Changes to a nanobody against a Moorena calcium-binding protein

Target, a calcium-binding protein from unclassified Moorena (possibly one domain of it): MYGNAGTDVLLGDLGNDILDSGSDNDYLYGGFGNDTLTGGSGNDSLYGYGGSSSGERDILTGGTGADTFALGNNAFGTKVAYIGDGNSGYATITDFDGTQSDKVQLGGGISDYTVNYSNVTGTSALDTNLYHKGDLIAVFQDDTSFSLINDTVF

Starting nanobody, numbered sequentially along the chain rather than by an antibody scheme: QVQLVETGGGLVQAGGSLRLSCAASGNVKFFPVMGWFRQAPGKQRELVAAIYGPSDIDYADSVKGRFTISRDNTKGSVYLQMNSLKPEDTAVYYCAAYIRGPDYTSYTYWGRGTQVTVSS

Predicted complex (target, then binder):
Amino acid sequence: MYGNAGTDVLLGDLGNDILDSGSDNDYLYGGFGNDTLTGGSGNDSLYGYGGSSSGERDILTGGTGADTFALGNNAFGTKVAYIGDGNSGYATITDFDGTQSDKVQLGGGISDYTVNYSNVTGTSALDTNLYHKGDLIAVFQDDTSFSLINDTVF
Amino acid sequence: QVQLVETGGGLVQAGGSLRLSCAASGNVKFFPVMGWFRQAPGKQRELVAAIYGPSDIDYADSVKGRFTISRDNTKGSVYLQMNSLKPEDTAVYYCAAYIRGPDYTSYTYWGRGTQVTVSS
Repeated sequence: MYGNAGTDVLLGDLGNDILDSGSDNDYLYGGFGNDTLTGGSGNDSLYGYGGSSSGERDILTGGTGADTFALGNNAFGTKVAYIGDGNSGYATITDFDGTQSDKVQLGGGISDYTVNYSNVTGTSALDTNLYHKGDLIAVFQDDTSFSLINDTVF
Repeated sequence: QVQLVETGGGLVQAGGSLRLSCAASGNVKFFPVMGWFRQAPGKQRELVAAIYGPSDIDYADSVKGRFTISRDNTKGSVYLQMNSLKPEDTAVYYCAAYIRGPDYTSYTYWGRGTQVTVSS
């Protein structure tokens, strides 16, 4: 089964974009630049990475519902976004909530990933920092509940 | 029902160029991942180039700098511009498209392939 007629696909293309899909189950793609993606209500899929040759930083907010934060996949082999420029490029996930069945889509396998905790952004609350083989790919803002075992899909 | 149709293959001398096109039919307006694979006789099918979303592109090392993948973001078409062709590029080239549905089921669609033959 592929997407039905009510599903929106939003493409930011070039530049620093703000994508806000509202309601319904949507697919948001930031493209090049530092993008801000907001899924709103519904079960949304957010992929901020545009394949930049510099440190790309995107802000992903799933909203309510079971949202997927796409940081890679295994569709055509292992794909991992935000790698290659050290820790300068990454996604900030502002509202991850595993109790709403939010998931992070990853490439490769779970043994490629590690997490640590520090205050990287925003408030004094700790963030979860997700690494692929030592490269920072995501920061879960003010959240220490993210679980590699329970909250990821490959 | 999605169908992928490749065009643009053929015979070309080494150093030459070809442009492959792939058109998708059906109700899907945008595939999250599209790409090109190739299979030479007696070899496993291998990824040549993939485009993730509108702009995130990966190439096989053997084609970097010579091949360019692109897509039409308004429809399910993907292209492969092949320059500086070598006899080693001789293969059947397949278009592929990937989508994950709302139940997390993944679907990969394949074209029938188009032959590219590069003579020395």

All structures and binding effects described here were computed, and none was measured.

Design 1. Carrying D56G in CDR2, the binder was predicted to attach less firmly. Its D56 had formed a salt bridge with target K79, hydrogen-bonded to Y47 and rested against Y49, G50 and G51. Glycine kept only a backbone hydrogen bond with target G50, and new contacts elsewhere apparently did not compensate.

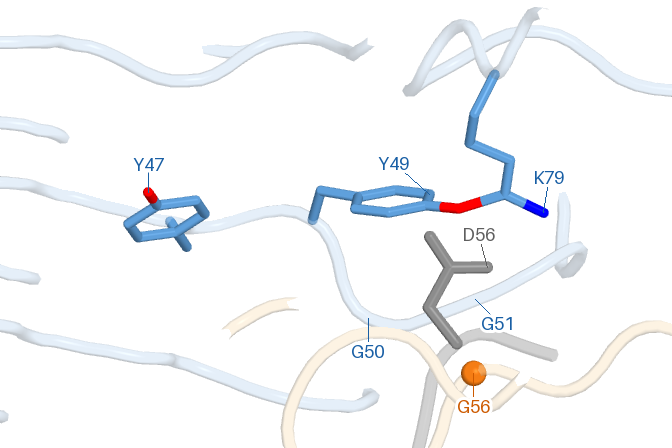
D56G beside target Y47, Y49, G50, G51 and K79, with the old side chain gray, the new one orange and target residues blue. Dashes in these pictures mark polar contacts in a single prediction; the description keeps to bonds found in a majority of the models.

Design 2. With D56S, the modelled grip on the target loosened. Serine touched target G50 and hydrogen-bonded to K79, but the salt bridge and the bond to Y47 were gone, as was the bond from binder S55 to target G50. A short, neutral hydroxyl seemed a poor substitute for the carboxylate.

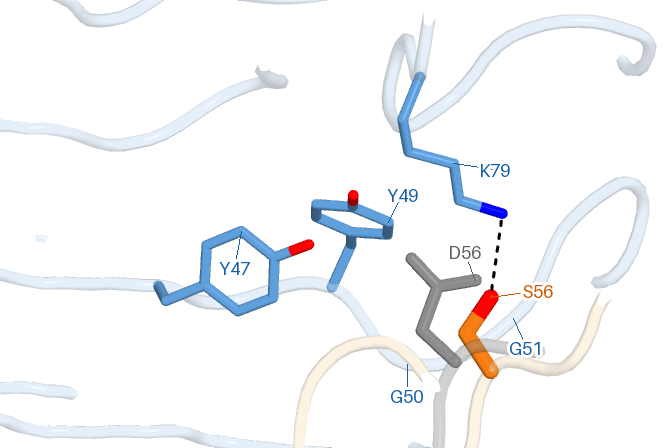
D56S with target Y47, Y49, G50, G51 and K79.

Design 3. G26T in CDR1 was likely a wash. Neither residue made steady contact with the target, which probably explained the indifference, although binder P32 lost touch with target Y29. The starting nanobody remained the parent sequence.

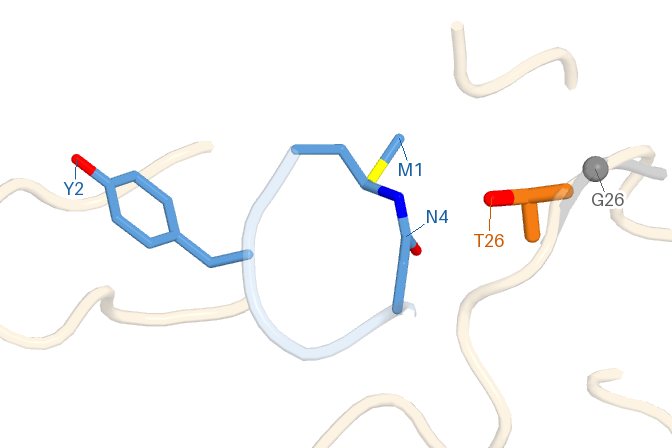
G26T with target M1, Y2 and N4.

Design 4. For P32D in CDR1, predicted affinity improved. Proline had simply leaned on target Y29, whereas aspartate hydrogen-bonded to it, a plausible use of tyrosine's polar character. In CDR3, binder I99 also met target Y27, and Y104 bonded to the backbone of target S101, so the benefit may have extended beyond the changed position. This became the parent sequence.

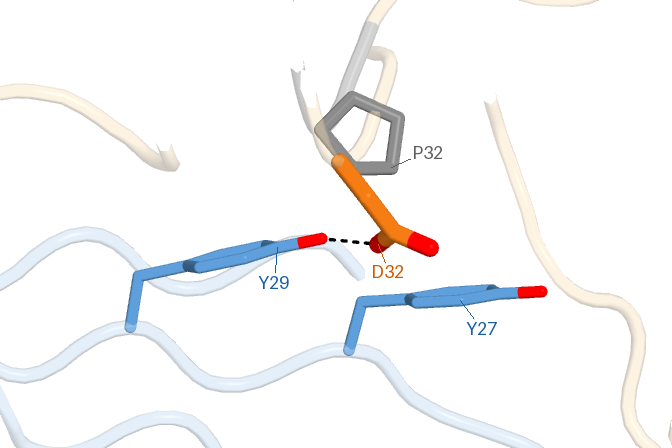
P32D with target Y27 and Y29.

Design 5. As a variant of the parent sequence, G53A with A97I was a weaker predicted binder. In CDR2, the added methyl of A53 settled against target Y29 and Y47, while position 97 in CDR3 still only grazed target F76. Binder F30 and D32 both lost their contacts with Y29. Crowding at that tyrosine was a possible cause, though neither change was tried alone.

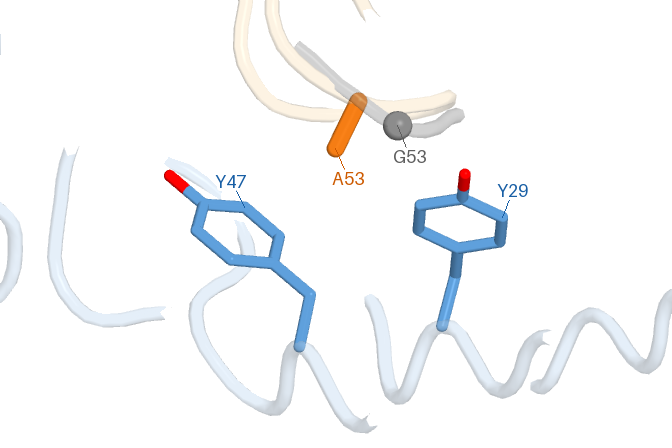
G53A with target Y29 and Y47.

Design 6. The calculations estimated that S55Q with R100K diminished binding. Glutamine in CDR2 exchanged serine's bond to the target G50 backbone for bonds to the backbones of G12 and F32. Lysine in CDR3 stayed against target Q105 but lost arginine's hydrogen bonds with Y27 and F154, and binder I99 left Y27. Either change could have been responsible.

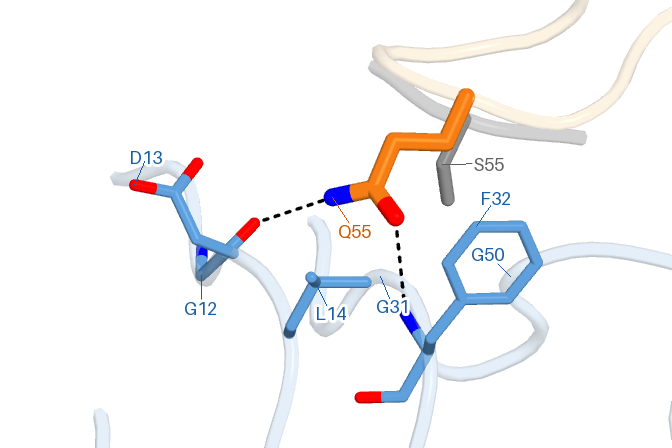
S55Q with target G12, D13, G31, F32 and G50.

Design 7. Carrying D32E, S55K and Y98V, the binder was expected to attach far less firmly. The longer glutamate reached target Y49, N73 and Q105, holding Y29 through a backbone bond. Binder K55 lost serine's bond to target G50, and V98 in CDR3 stayed on target A75 and F76 without tyrosine's bond to Q105. The extra hydrogen bonds did not rescue the design, and the cost could not be assigned to one change.

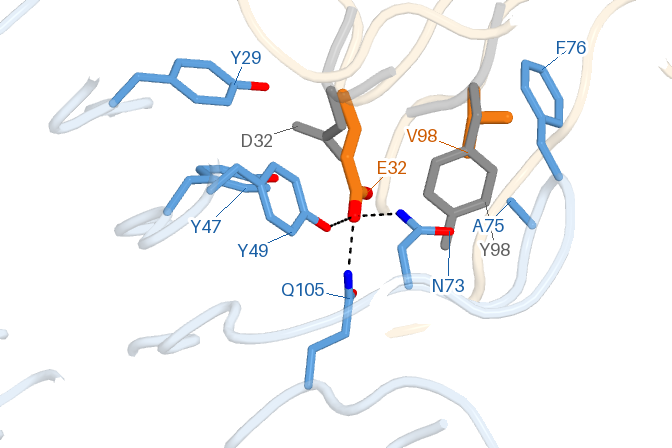
D32E and Y98V with target Y29, Y47, Y49, N73, A75, F76 and Q105.

Design 8. The predicted grip of the D56L and D58Y variant loosened. Both CDR2 salt bridges to target K79 disappeared. Leucine lay against target Y49, G51 and K79 but could not hydrogen-bond to Y47, and the new tyrosine found no steady partner. As in the earlier changes at 56, the missing carboxylate was a likely cause.

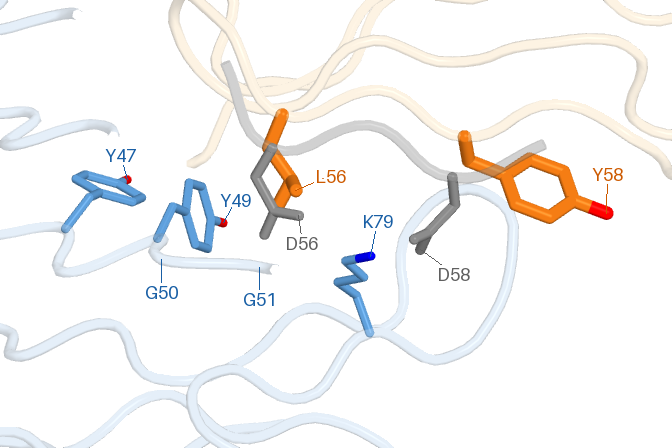
D56L and D58Y with target Y47, Y49, G50, G51 and K79.

Design 9. F30Y with V33A, both in CDR1, likely made no real difference. Tyrosine covered target V9, L11 and Y29 as phenylalanine had, and alanine still reached target F76. Binder A50 and Y52 also came against F76, perhaps making up for the smaller side chain.

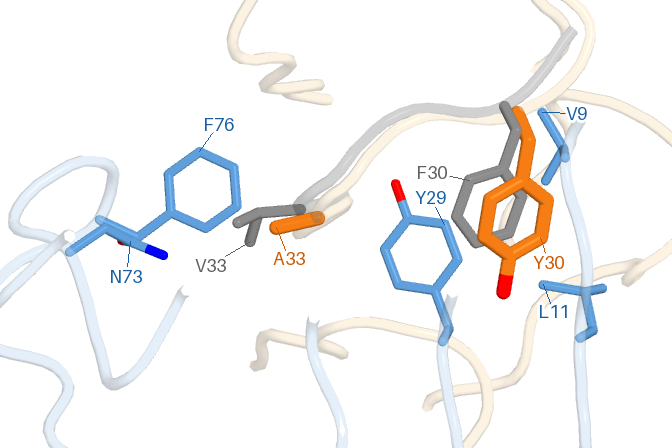
F30Y and V33A with target V9, L11, Y29, N73 and F76.

Design 10. For G35M with I99L, predicted affinity was severely compromised. Methionine in CDR1 pressed against target F76, which glycine had only brushed, while binder V33, L47 and A96 all lost that ring. This suggested that the added bulk intruded on space F76 needed. However, leucine also gave up isoleucine's contact with target Y27, so both changes remained suspects.

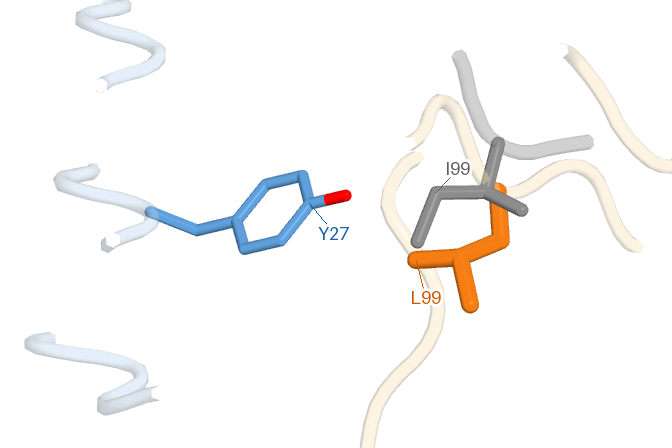
I99L with target Y27.

Design 11. P102F in CDR3 gave a binder predicted to be about as effective as the parent sequence. Proline had touched only target N25, while phenylalanine spread across T7, N25, D26, Y27, N43 and D44. That surface was mostly polar and may have offered a hydrophobic ring little reward. The change was not kept at this stage.

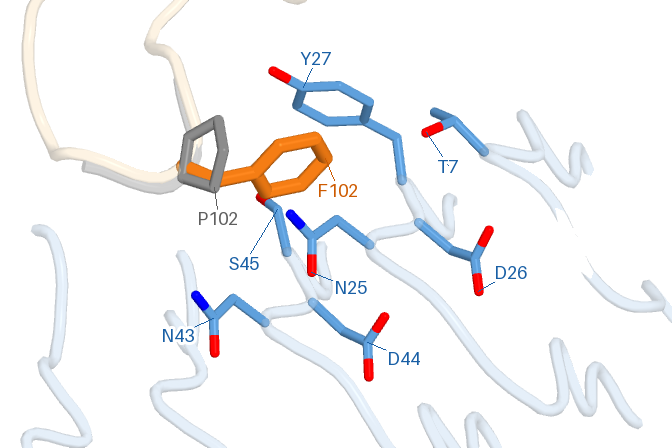
P102F with target T7, N25, D26, Y27, N43 and D44.

Design 12. The calculations estimated that P102F with Y104R boosted binding. Phenylalanine covered much the same patch as before. Arginine kept tyrosine's contact with target K103 and its bond to the S101 backbone, and added hydrogen bonds to T68 and the D67 backbone. Since P102F alone had been neutral, the gain probably came from arginine's long reach and multiple donors, though it might have needed F102 alongside. Both changes entered the parent sequence.

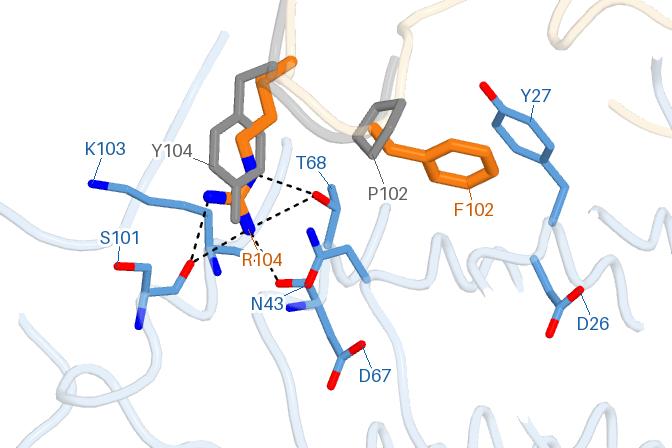
Y104R and P102F with target D26, Y27, N43, D67, T68, S101 and K103.

Design 13. Carrying F30I, the binder was predicted to attach about as firmly. Isoleucine retained target V9 but lost L11 and Y29, while binder P54 and S55 gained contacts with target G31 and F32. Together with the F30Y design, this suggested that position 30 accepted several sizeable, largely hydrophobic side chains.

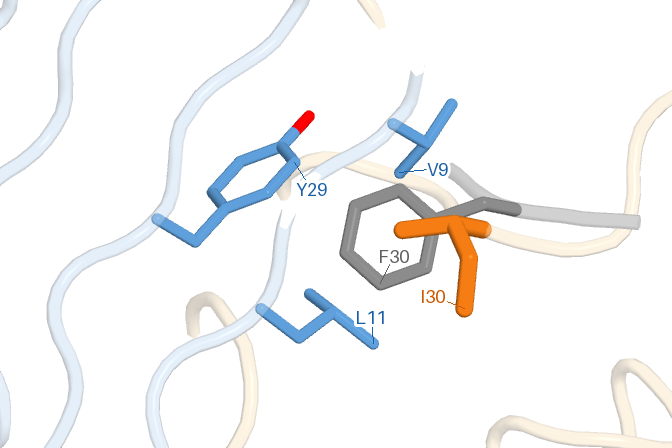
F30I with target V9, L11 and Y29.

Design 14. With Y98G and G101D in CDR3, the modelled grip loosened sharply. Binder Y98 had lain against target N73, A75 and F76, and G101 had skimmed target Y27. The variant could not be placed reliably on the target, so its contacts were unknown. Removing the ring, adding a charge or altering the loop's flexibility could each have mattered.

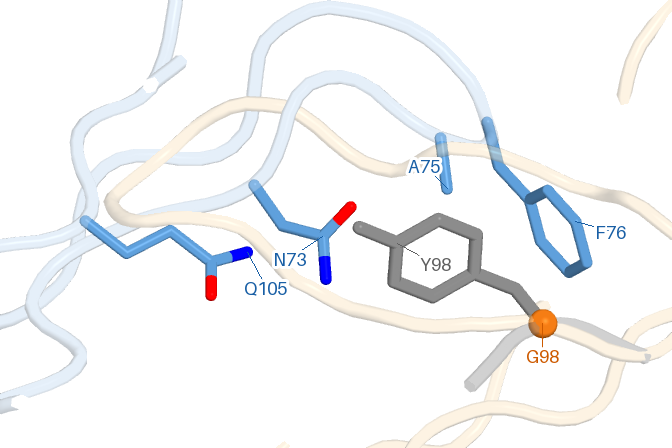
Y98G, laid onto the parent sequence's pose, with target N73, A75, F76 and Q105.

Design 15. D58S with F102Y was likely a wash. Serine gave up the salt bridge to target K79. Tyrosine touched fewer residues than phenylalanine, keeping target N25 and N43, with a backbone hydrogen bond to Y27. Unless the changes offset each other, binder D58 mattered less than D56.

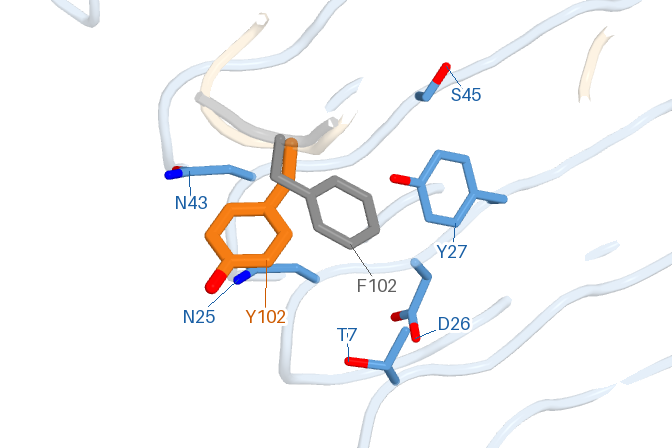
F102Y with target T7, N25, D26, Y27 and N43.

Design 16. For Y52N with I99V, predicted affinity was essentially unaltered. Asparagine in CDR2 stayed against target Y47 and K79 and hydrogen-bonded to target N73, perhaps compensating for the lost ring. Valine, beta-branched like isoleucine, preserved the contact with target Y27 that leucine had lacked.

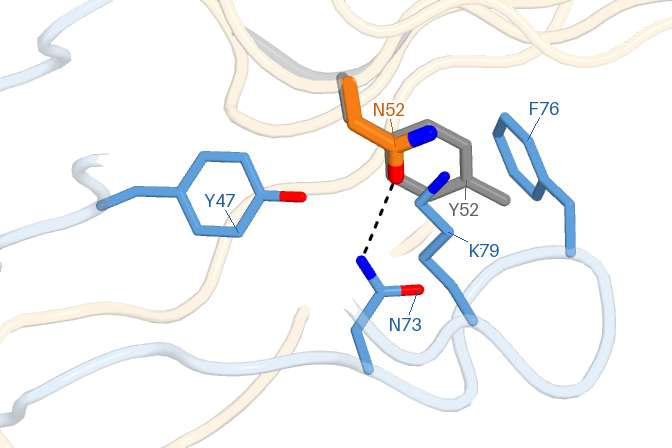
Y52N with target Y47, N73, F76 and K79.

Design 17. As a variant of the parent sequence, Y52W with R100L and G101L was a stronger predicted binder. Tryptophan kept target Y47, N73 and K79 and extended to A70 and G72. Binder L100 retained the backbone bond to target Y27 and the contact with Q105, but lost hydrogen bonds to Q105 and F154, while L101 only grazed Y27. Fuller packing by the larger ring was a plausible explanation, but no variant isolated it. All three changes were carried forward.

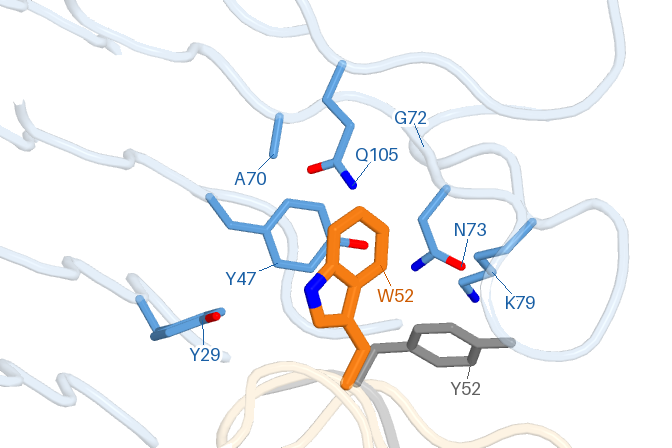
Y52W with target Y29, Y47, A70, G72, N73, K79 and Q105.

Design 18. The calculations estimated that D56R diminished binding. Aspartate's salt bridge and hydrogen bonds vanished, leaving arginine in glancing contact with target Y47, Y49, G50 and V80. Binder W52 also lost target A70 and N73. A long, positive side chain probably fitted poorly beside target K79.

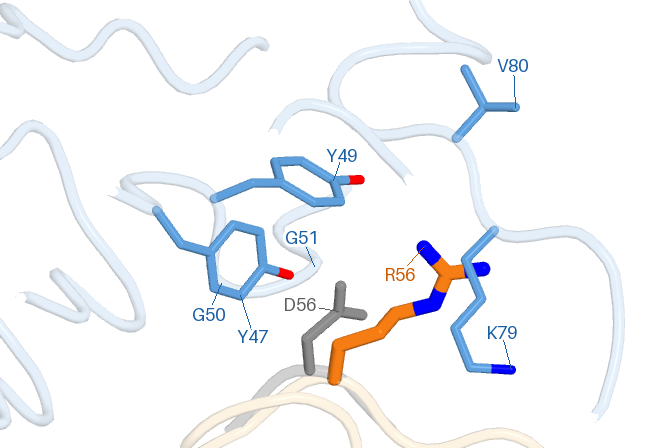
D56R with target Y47, Y49, G50, G51, K79 and V80.

Design 17 was the best overall, with a confidently modelled interface and far better predicted binding than the start. It carried P32D, Y52W, R100L, G101L, P102F and Y104R.

Final sequence: QVQLVETGGGLVQAGGSLRLSCAASGNVKFFDVMGWFRQAPGKQRELVAAIWGPSDIDYADSVKGRFTISRDNTKGSVYLQMNSLKPEDTAVYYCAAYILLFDRTSYTYWGRGTQVTVSS

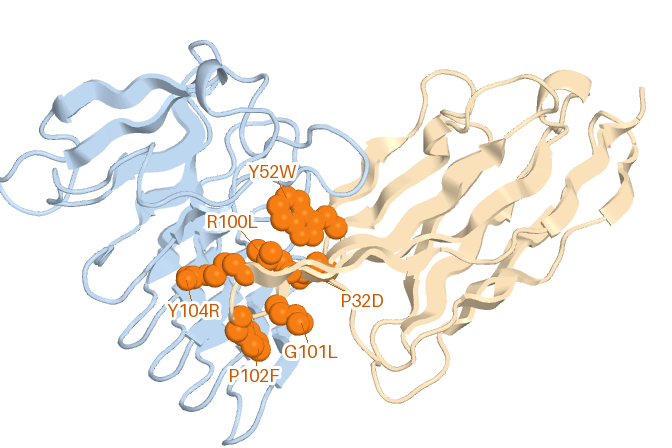
The final complex, with the target pale blue, the binder pale orange and side chains that differ from the start shown as orange spheres.

The predictions most clearly favored aspartate at binder position 56, pairing with target K79 and hydrogen-bonding to Y47. Small, hydrophobic and positive replacements all fared worse. They also favored aspartate at 32 to bond with target Y29, and arginine at 104 to reach target D67, T68 and S101. Tryptophan at 52, spanning target Y47 and the A70 to K79 region, was favored in combination with leucines at 100 and 101.

Target F76 sat among binder V33, F37, L47, A50, A96 and Y98, and the predictions favored keeping that hydrophobic surround, with tyrosine at 98 and glycine at 35. They also supported serine at 55, glycine at 53 and a beta-branched residue at 99 against target Y27. The evidence for these positions came from combined changes, so enlarging 35, 53 or 55 and shrinking 98 were risks to avoid rather than proven causes. Positions 26, 30, 58 and 102 appeared more forgiving. Added contacts alone did not reliably improve predicted binding, especially when established contacts with target Y29, F76 or K79 were lost.